Side-chain replacements in a minibinder against an Oryza protein

The target was the cleavage/polyadenylation specificity factor A subunit N-terminal domain-containing protein from Oryza.

Target sequence: MGGHDELHPHLFRVVFVSSNATTKRSTAFIYNSATFQRIKVATTEMSSVIDGRQNVLIGQILYWHLISHGIVVFNLDTNELHEILVPADALDDVHEANLSIVVPKKGGTGLIAVSGYILQLWTLHNYTLGASTWDLHKIVMLDLCVV

Starting binder sequence: PIYNIPLYIEPLDEDDEEVSDEELEEIVEEVEEVLEEYLEEEGIDPEDVPFSANVYIGGNFIGNAFIILN

Co-folded model of the target and the binder:
């Protein structure tokens, strides 16, 4: 009966970001498995709701696509929750485009947009005050789609 | 690659599919419990594979839960 106590639970956090379709509010909660504490850390308005197709952790920042032309950004170090927009030029056939958040070879955060036979690679620049801009890094023509 | 699963939660009241702010905190607690049970039953180690869940109540997407080590 000397049951044991050598179980080693995984130490982890759960970051839950809600999306409310009616109010357009998103709220971030953090649960810590070591302390069993759950804390609401941010709430903000967004242009739409989280799409659910992709989520990505790059460094200490979580990213989600919105159904609209936005990206939800949550910083694990600062608990800041906000939205950045997809580059307008990446949206030229958005209903037909495939968007993916990626890590470029040199690091940081990138966005790949594929529409028809055009592939665009964008890189994100974050400024200290939270402002963000996208720079078009590369365009690739996919010859397989050319007659 | 990230494992991403759908997590369906039944609404407590069939007449009310909207989630109030108060209900949201209860839902977050339930999500945390279900995820811990799921990881244990499936033998999934978050150190090996990043894991997340899309949470639905009555077919309505409510949010995404992402598991982070340490």

All structures and binding changes described here were computed predictions, not experimental observations.

The first mutant combined Ile62→Asn, Gly63→Met, Leu69→Phe and Asn70→Met, and was predicted to bind worse than the starting design, which remained the baseline. The binder's third strand had paired with a target strand, with backbone hydrogen bonds running from Ile62 against target Ser19 to the terminal Asn70 against target Leu11. The mutant could not be placed reliably on the target. The replacements may have disturbed that pairing, but none could be blamed individually.

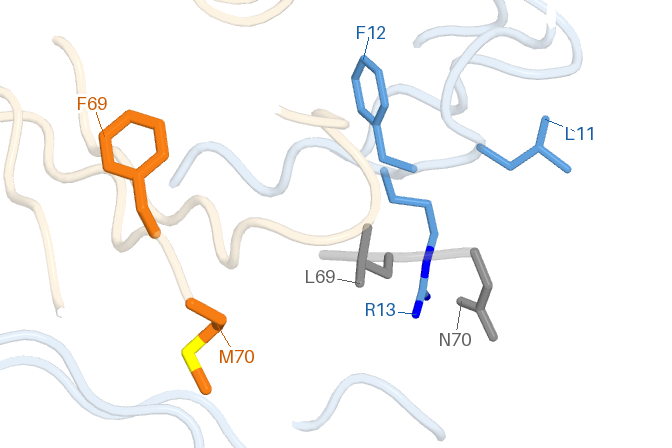
Asn70→Met and Leu69→Phe overlaid on the baseline pose near target Leu11, Phe12 and Arg13, with old side chains gray, new ones orange and target residues blue. The close-ups each come from a single predicted structure, whose polar contacts are dashed; the text follows the consensus of the predictions, so the two can differ.

Glu29→Phe, in the binder's helix, left predicted binding about the same and was not kept. The glutamate had lain against target Arg38 and formed a salt bridge with it, whereas the ring preserved only the packing. Binder Glu32 also lost its bridge to Arg38, while binder Asp21 gained one to target Lys40, perhaps in partial compensation.

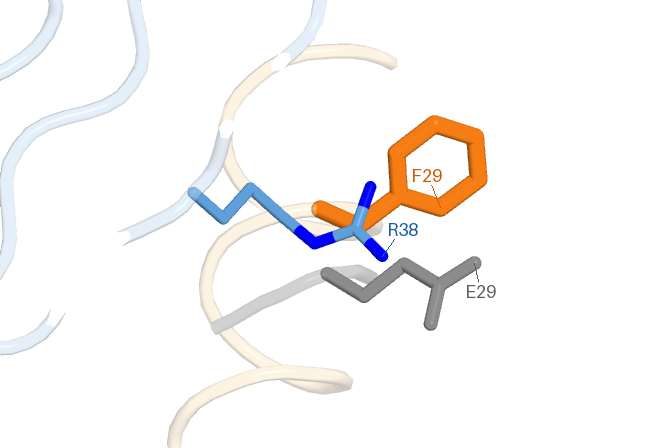
Glu29→Phe beside target Arg38.

The mutant carrying Ala65→Leu and Asn70→Ala was expected to be a weaker binder and was set aside. Ala65, in the third strand, had only grazed target Val14, Val15 and Phe16, and Asn70 had bonded to target Leu11 through its backbone. No dependable model of the new complex emerged. Leucine may have crowded the paired strands, though it was never tested alone.

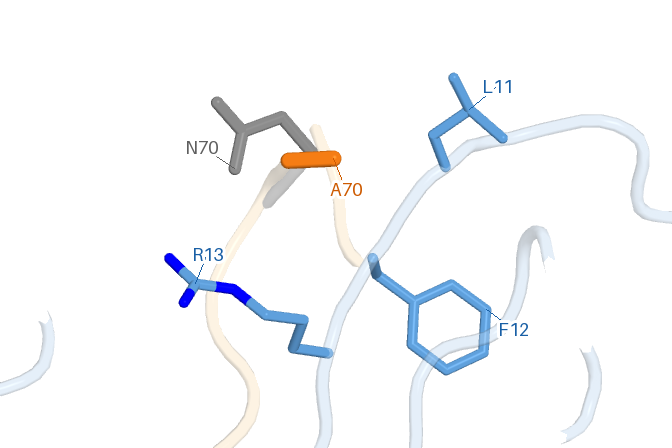
Asn70→Ala with target Leu11, Phe12 and Arg13.

Together, Pro46→Asn, Ile62→Leu, Gly63→Ile and Asn64→Trp were predicted to weaken binding greatly, so the baseline stood. Binder Asn64, midway along the third strand, had paired with the backbone of target Val17 and hydrogen-bonded to target Asn55 and Trp64. A bulky indole would struggle to reproduce those polar contacts, and isoleucine needs far more room than glycine. With four replacements and no trustworthy pose, both explanations remained conjecture.

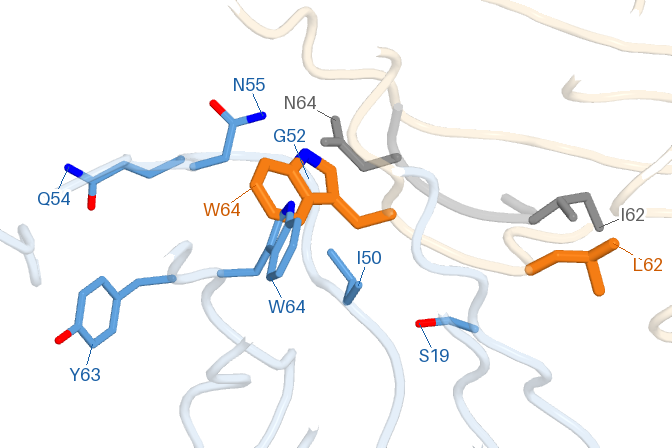
Asn64→Trp and Ile62→Leu overlaid on the baseline pose, with target residues including Ser19, Asn55 and Trp64.

Ile62→Phe made little difference to predicted binding and was not adopted. The ring rested on target Phe16, as isoleucine had, and also reached target Ser18, but the backbone hydrogen bond to target Ser19 disappeared. Binder Leu24 gave up its own contact with Ser18, so the larger side chain seemed mainly to redistribute the packing.

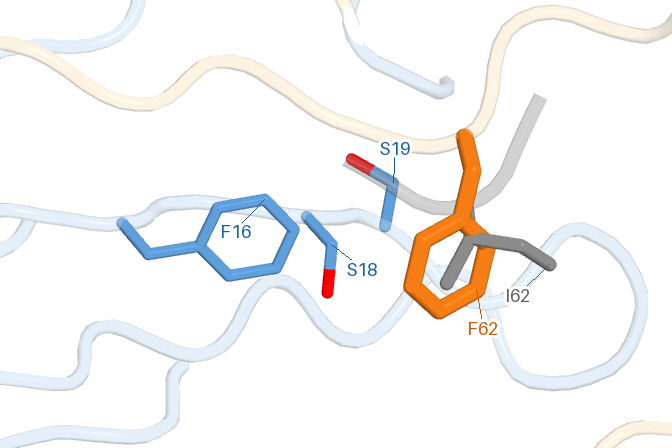
Ile62→Phe near target Phe16, Ser18 and Ser19.

The Phe61→Leu mutant was predicted to bind better and became the baseline. From this third-strand position, phenylalanine had touched target Ser19 and Ile50, whereas leucine lay against target loop residues Ile50 and Asp51. The smaller aliphatic side chain may have fitted that loop more comfortably. A salt bridge also formed between binder Asp21 and target Lys40, although it had appeared with Glu29→Phe without a net benefit.

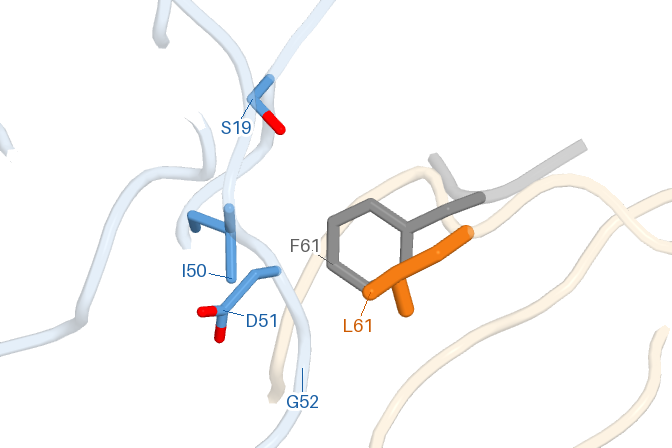
Phe61→Leu among target Ser19, Ile50, Asp51 and Gly52.

Glu32→Pro with Leu69→Pro was predicted to strengthen binding, and both were carried forward. In the helix, Pro32 kept the glutamate's contact with target Tyr31 but lost the interactions with target Arg38. Pro69, like the leucine before it, only brushed target Leu11 and Phe12. Elsewhere, binder Ala65 met target Phe16, binder Pro1 met target Asn55, and binder Glu25 took over the bridge to target Lys40, while binder Leu61 left target Ile50. Proline restricts the backbone and often disrupts helices and strands, so the gain may have reflected a small reseating of the binder. Neither proline could be credited separately.

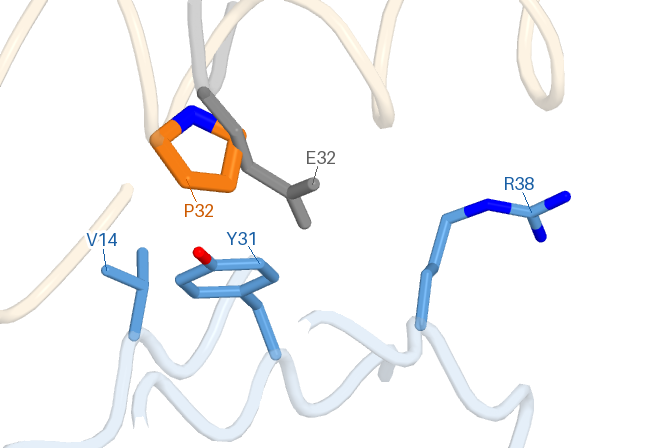
Glu32→Pro with target Val14, Tyr31 and Arg38.

With Pro46→Ala and Leu61→Glu, the design was expected to be a weaker binder, and the pair was dropped. Alanine preserved the binder loop's contact with target Phe12. Glu61, however, lost the leucine's packing on target Asp51 and scarcely reached target Gly52, whose backbone also lost its hydrogen bond from binder Asn54. Repulsion between the new carboxylate and Asp51 was a plausible contributor, though the glutamate was not tested alone.

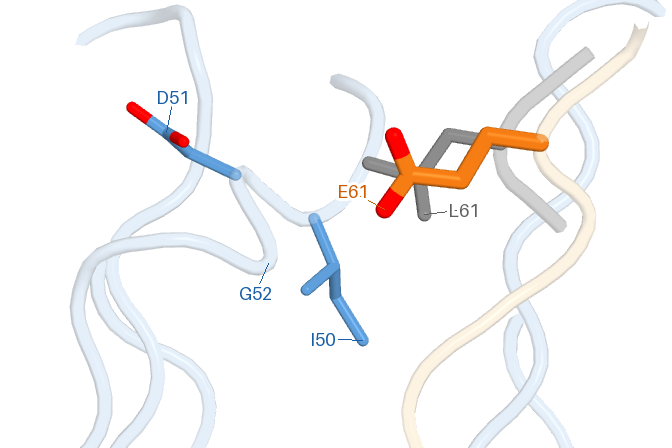
Leu61→Glu near target Ile50, Asp51 and Gly52.

Leu61→Ala by itself was predicted to weaken binding, so leucine stayed. The methyl group no longer reached target Asp51 and made only a glancing contact with target Ser19. Since leucine had also outperformed phenylalanine, this site appeared to prefer a medium-sized hydrophobic side chain.

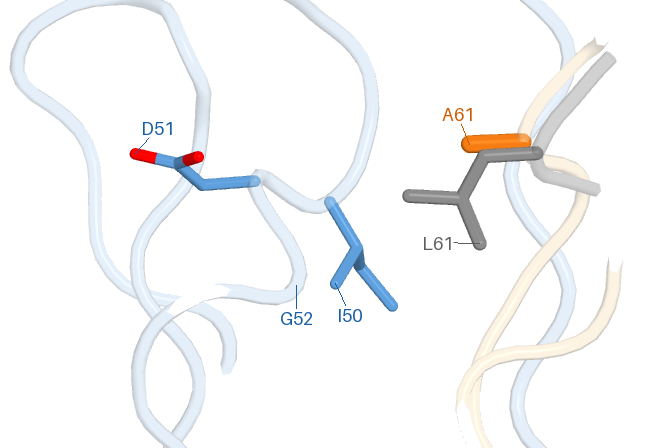
Leu61→Ala near target Ile50, Asp51 and Gly52.

The Asn70→Val mutant was predicted to bind about as well as the baseline and was not retained. Valine lost the asparagine's hydrogen bond to target Arg13, but kept the backbone bond to target Leu11 and the packing against Leu11 and Phe12. The binder's terminus evidently had little need of the side-chain amide.

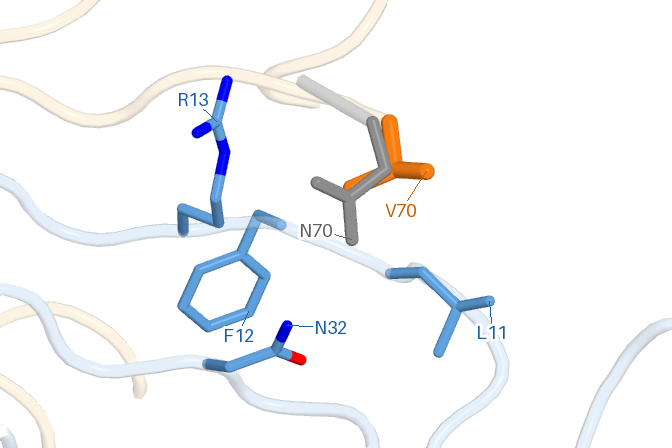
Asn70→Val with target Leu11, Phe12, Arg13 and Asn32.

Ile62→Val had no appreciable effect on predicted binding, and isoleucine remained. Shortening the side chain removed its contact with target Phe16 while preserving the backbone bond to target Ser19. Taken with Ile62→Phe, this suggested that the position tolerated hydrophobic residues of different sizes.

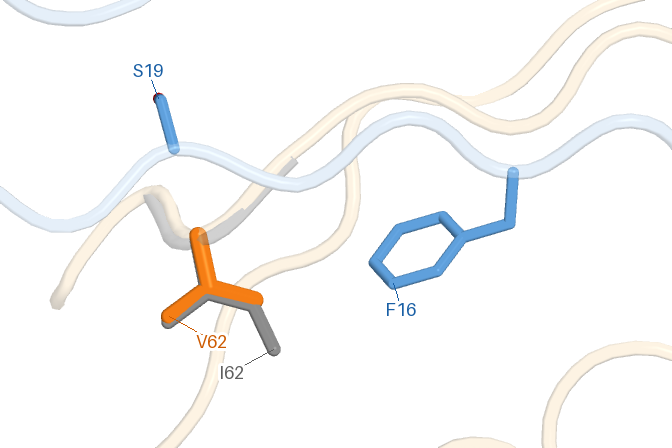
Ile62→Val beside target Phe16 and Ser19.

Val28→Ala was expected to make a stronger binder and entered the baseline. Both side chains sat against target Phe16 and Phe29, but the surrounding contacts shifted. Binder Asp21 gained a hydrogen bond to target Asn20, binder Leu24 moved from target Phe29 to Asn20, and binder Val31 reached target Phe16 as binder Ile62 left it. Alanine is smaller than valine and better suited to a helix, and it may have let the helix settle more favorably over the two rings.

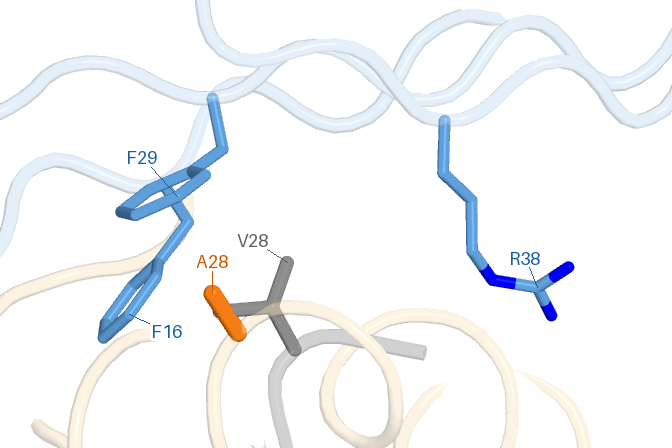
Val28→Ala with target Phe16, Phe29 and Arg38.

Predicted binding was essentially unchanged by Ile68→Met, which was not kept. Methionine retained the third strand's backbone bond to target Arg13 and the packing against Arg13 and target Leu76, but lost touch with target Leu62. New contacts elsewhere, including a hydrogen bond from binder Asn64 to target Asn55, brought no net advantage.

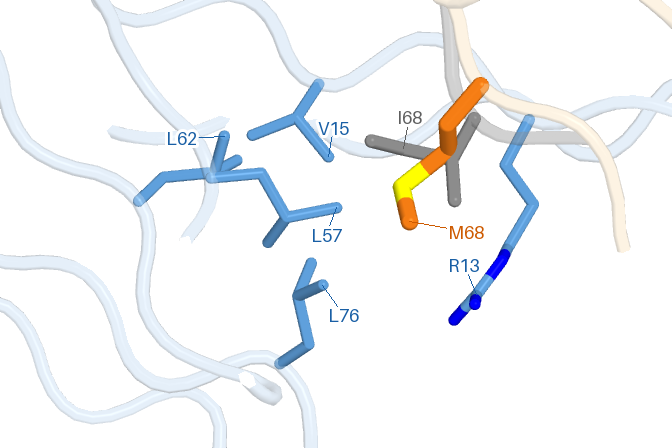
Ile68→Met among target Arg13, Val15, Leu57, Leu62 and Leu76.

The Ile2→Lys mutant was expected to be neither a stronger nor a weaker binder, and the baseline held. Neither residue made a persistent contact with the target from this N-terminal loop, which probably explained why the added charge mattered so little.

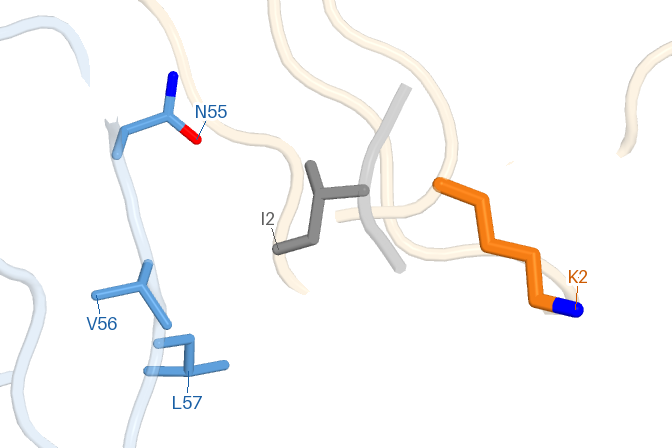
Ile2→Lys with target Asn55, Val56 and Leu57.

Asp21→Pro left predicted binding roughly level and was passed over. The helix lost the aspartate's hydrogen bond to target Asn20 and its salt bridge to target Arg25, and proline made no lasting contact in their place. Meanwhile, binder Glu18 bonded to target Thr22 and binder Leu24 shifted onto target Phe16 and Phe29, which may have offset the losses.

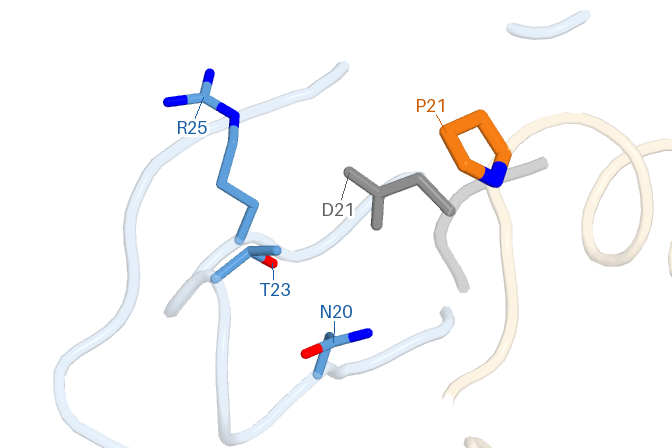
Asp21→Pro near target Asn20, Thr23 and Arg25.

A mutant combining Tyr8→Phe, Asp15→Glu, Leu35→Val and Ile57→Tyr was predicted to bind better, and all four replacements were kept. Binder positions 8, 15 and 57 had no stable contact with the target before or after. In the helix, Leu35 had only skimmed target Val14, whereas Val35 packed against it. Binder Leu39 also reached target Phe12 and binder Asn54 regained its packing on target Gly52, while binder Glu36 and Ile68 stopped packing against target Tyr31 and Leu62, respectively. A closer hydrophobic fit along the helix was a reasonable explanation, but the other three replacements could have contributed through the binder's fold.

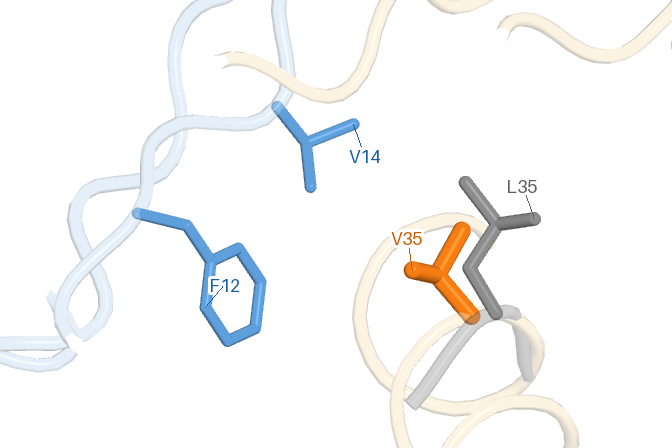
Leu35→Val beside target Phe12 and Val14.

That mutant was the best design overall. It had a confidently modelled interface and was predicted to bind far better than the starting design. It carried Tyr8→Phe, Asp15→Glu, Val28→Ala, Glu32→Pro, Leu35→Val, Ile57→Tyr, Phe61→Leu and Leu69→Pro.

Final binder sequence: PIYNIPLFIEPLDEEDEEVSDEELEEIAEEVPEVVEEYLEEEGIDPEDVPFSANVYYGGNLIGNAFIIPN

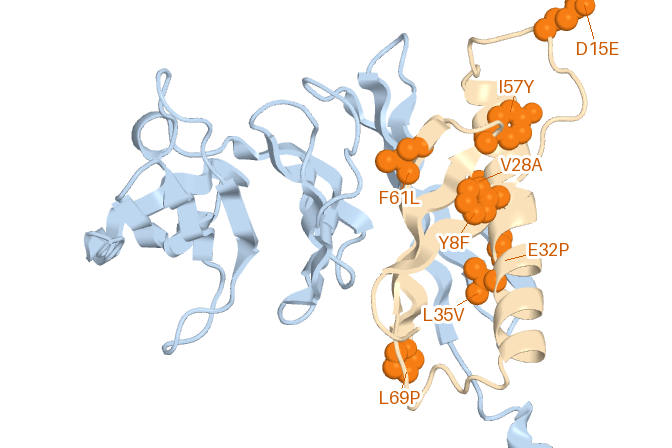
The whole final complex, with the target pale blue, the binder pale orange and side chains that differ from the start shown as orange spheres.

The predictions favored a binder that paired a strand with target residues 11 to 19, using the backbone of binder positions 62, 64, 66, 68 and 70. Along that strand, the best design kept small residues at 63 and 65, Asn64 hydrogen-bonded to target Trp64, and Phe66 against target Asn55, Val56, Leu57 and Leu62, although none of these was varied alone. Binder positions 62, 68 and 70 tolerated the hydrophobic alternatives tried singly. Position 61 was more selective, favoring leucine against the target loop at Asp51.

On the binder's helix, the predictions favored compact nonpolar side chains: alanine at 28 over target Phe16 and Phe29 and, with less direct evidence, proline at 32 against target Tyr31 and valine at 35 against target Val14. Individual salt bridges to target Arg25 and Arg38 appeared dispensable. The changes to avoid were alanine and probably an acidic residue at binder position 61, and combined replacements that put bulky side chains at binder positions 63 to 65, all of which were predicted to weaken binding.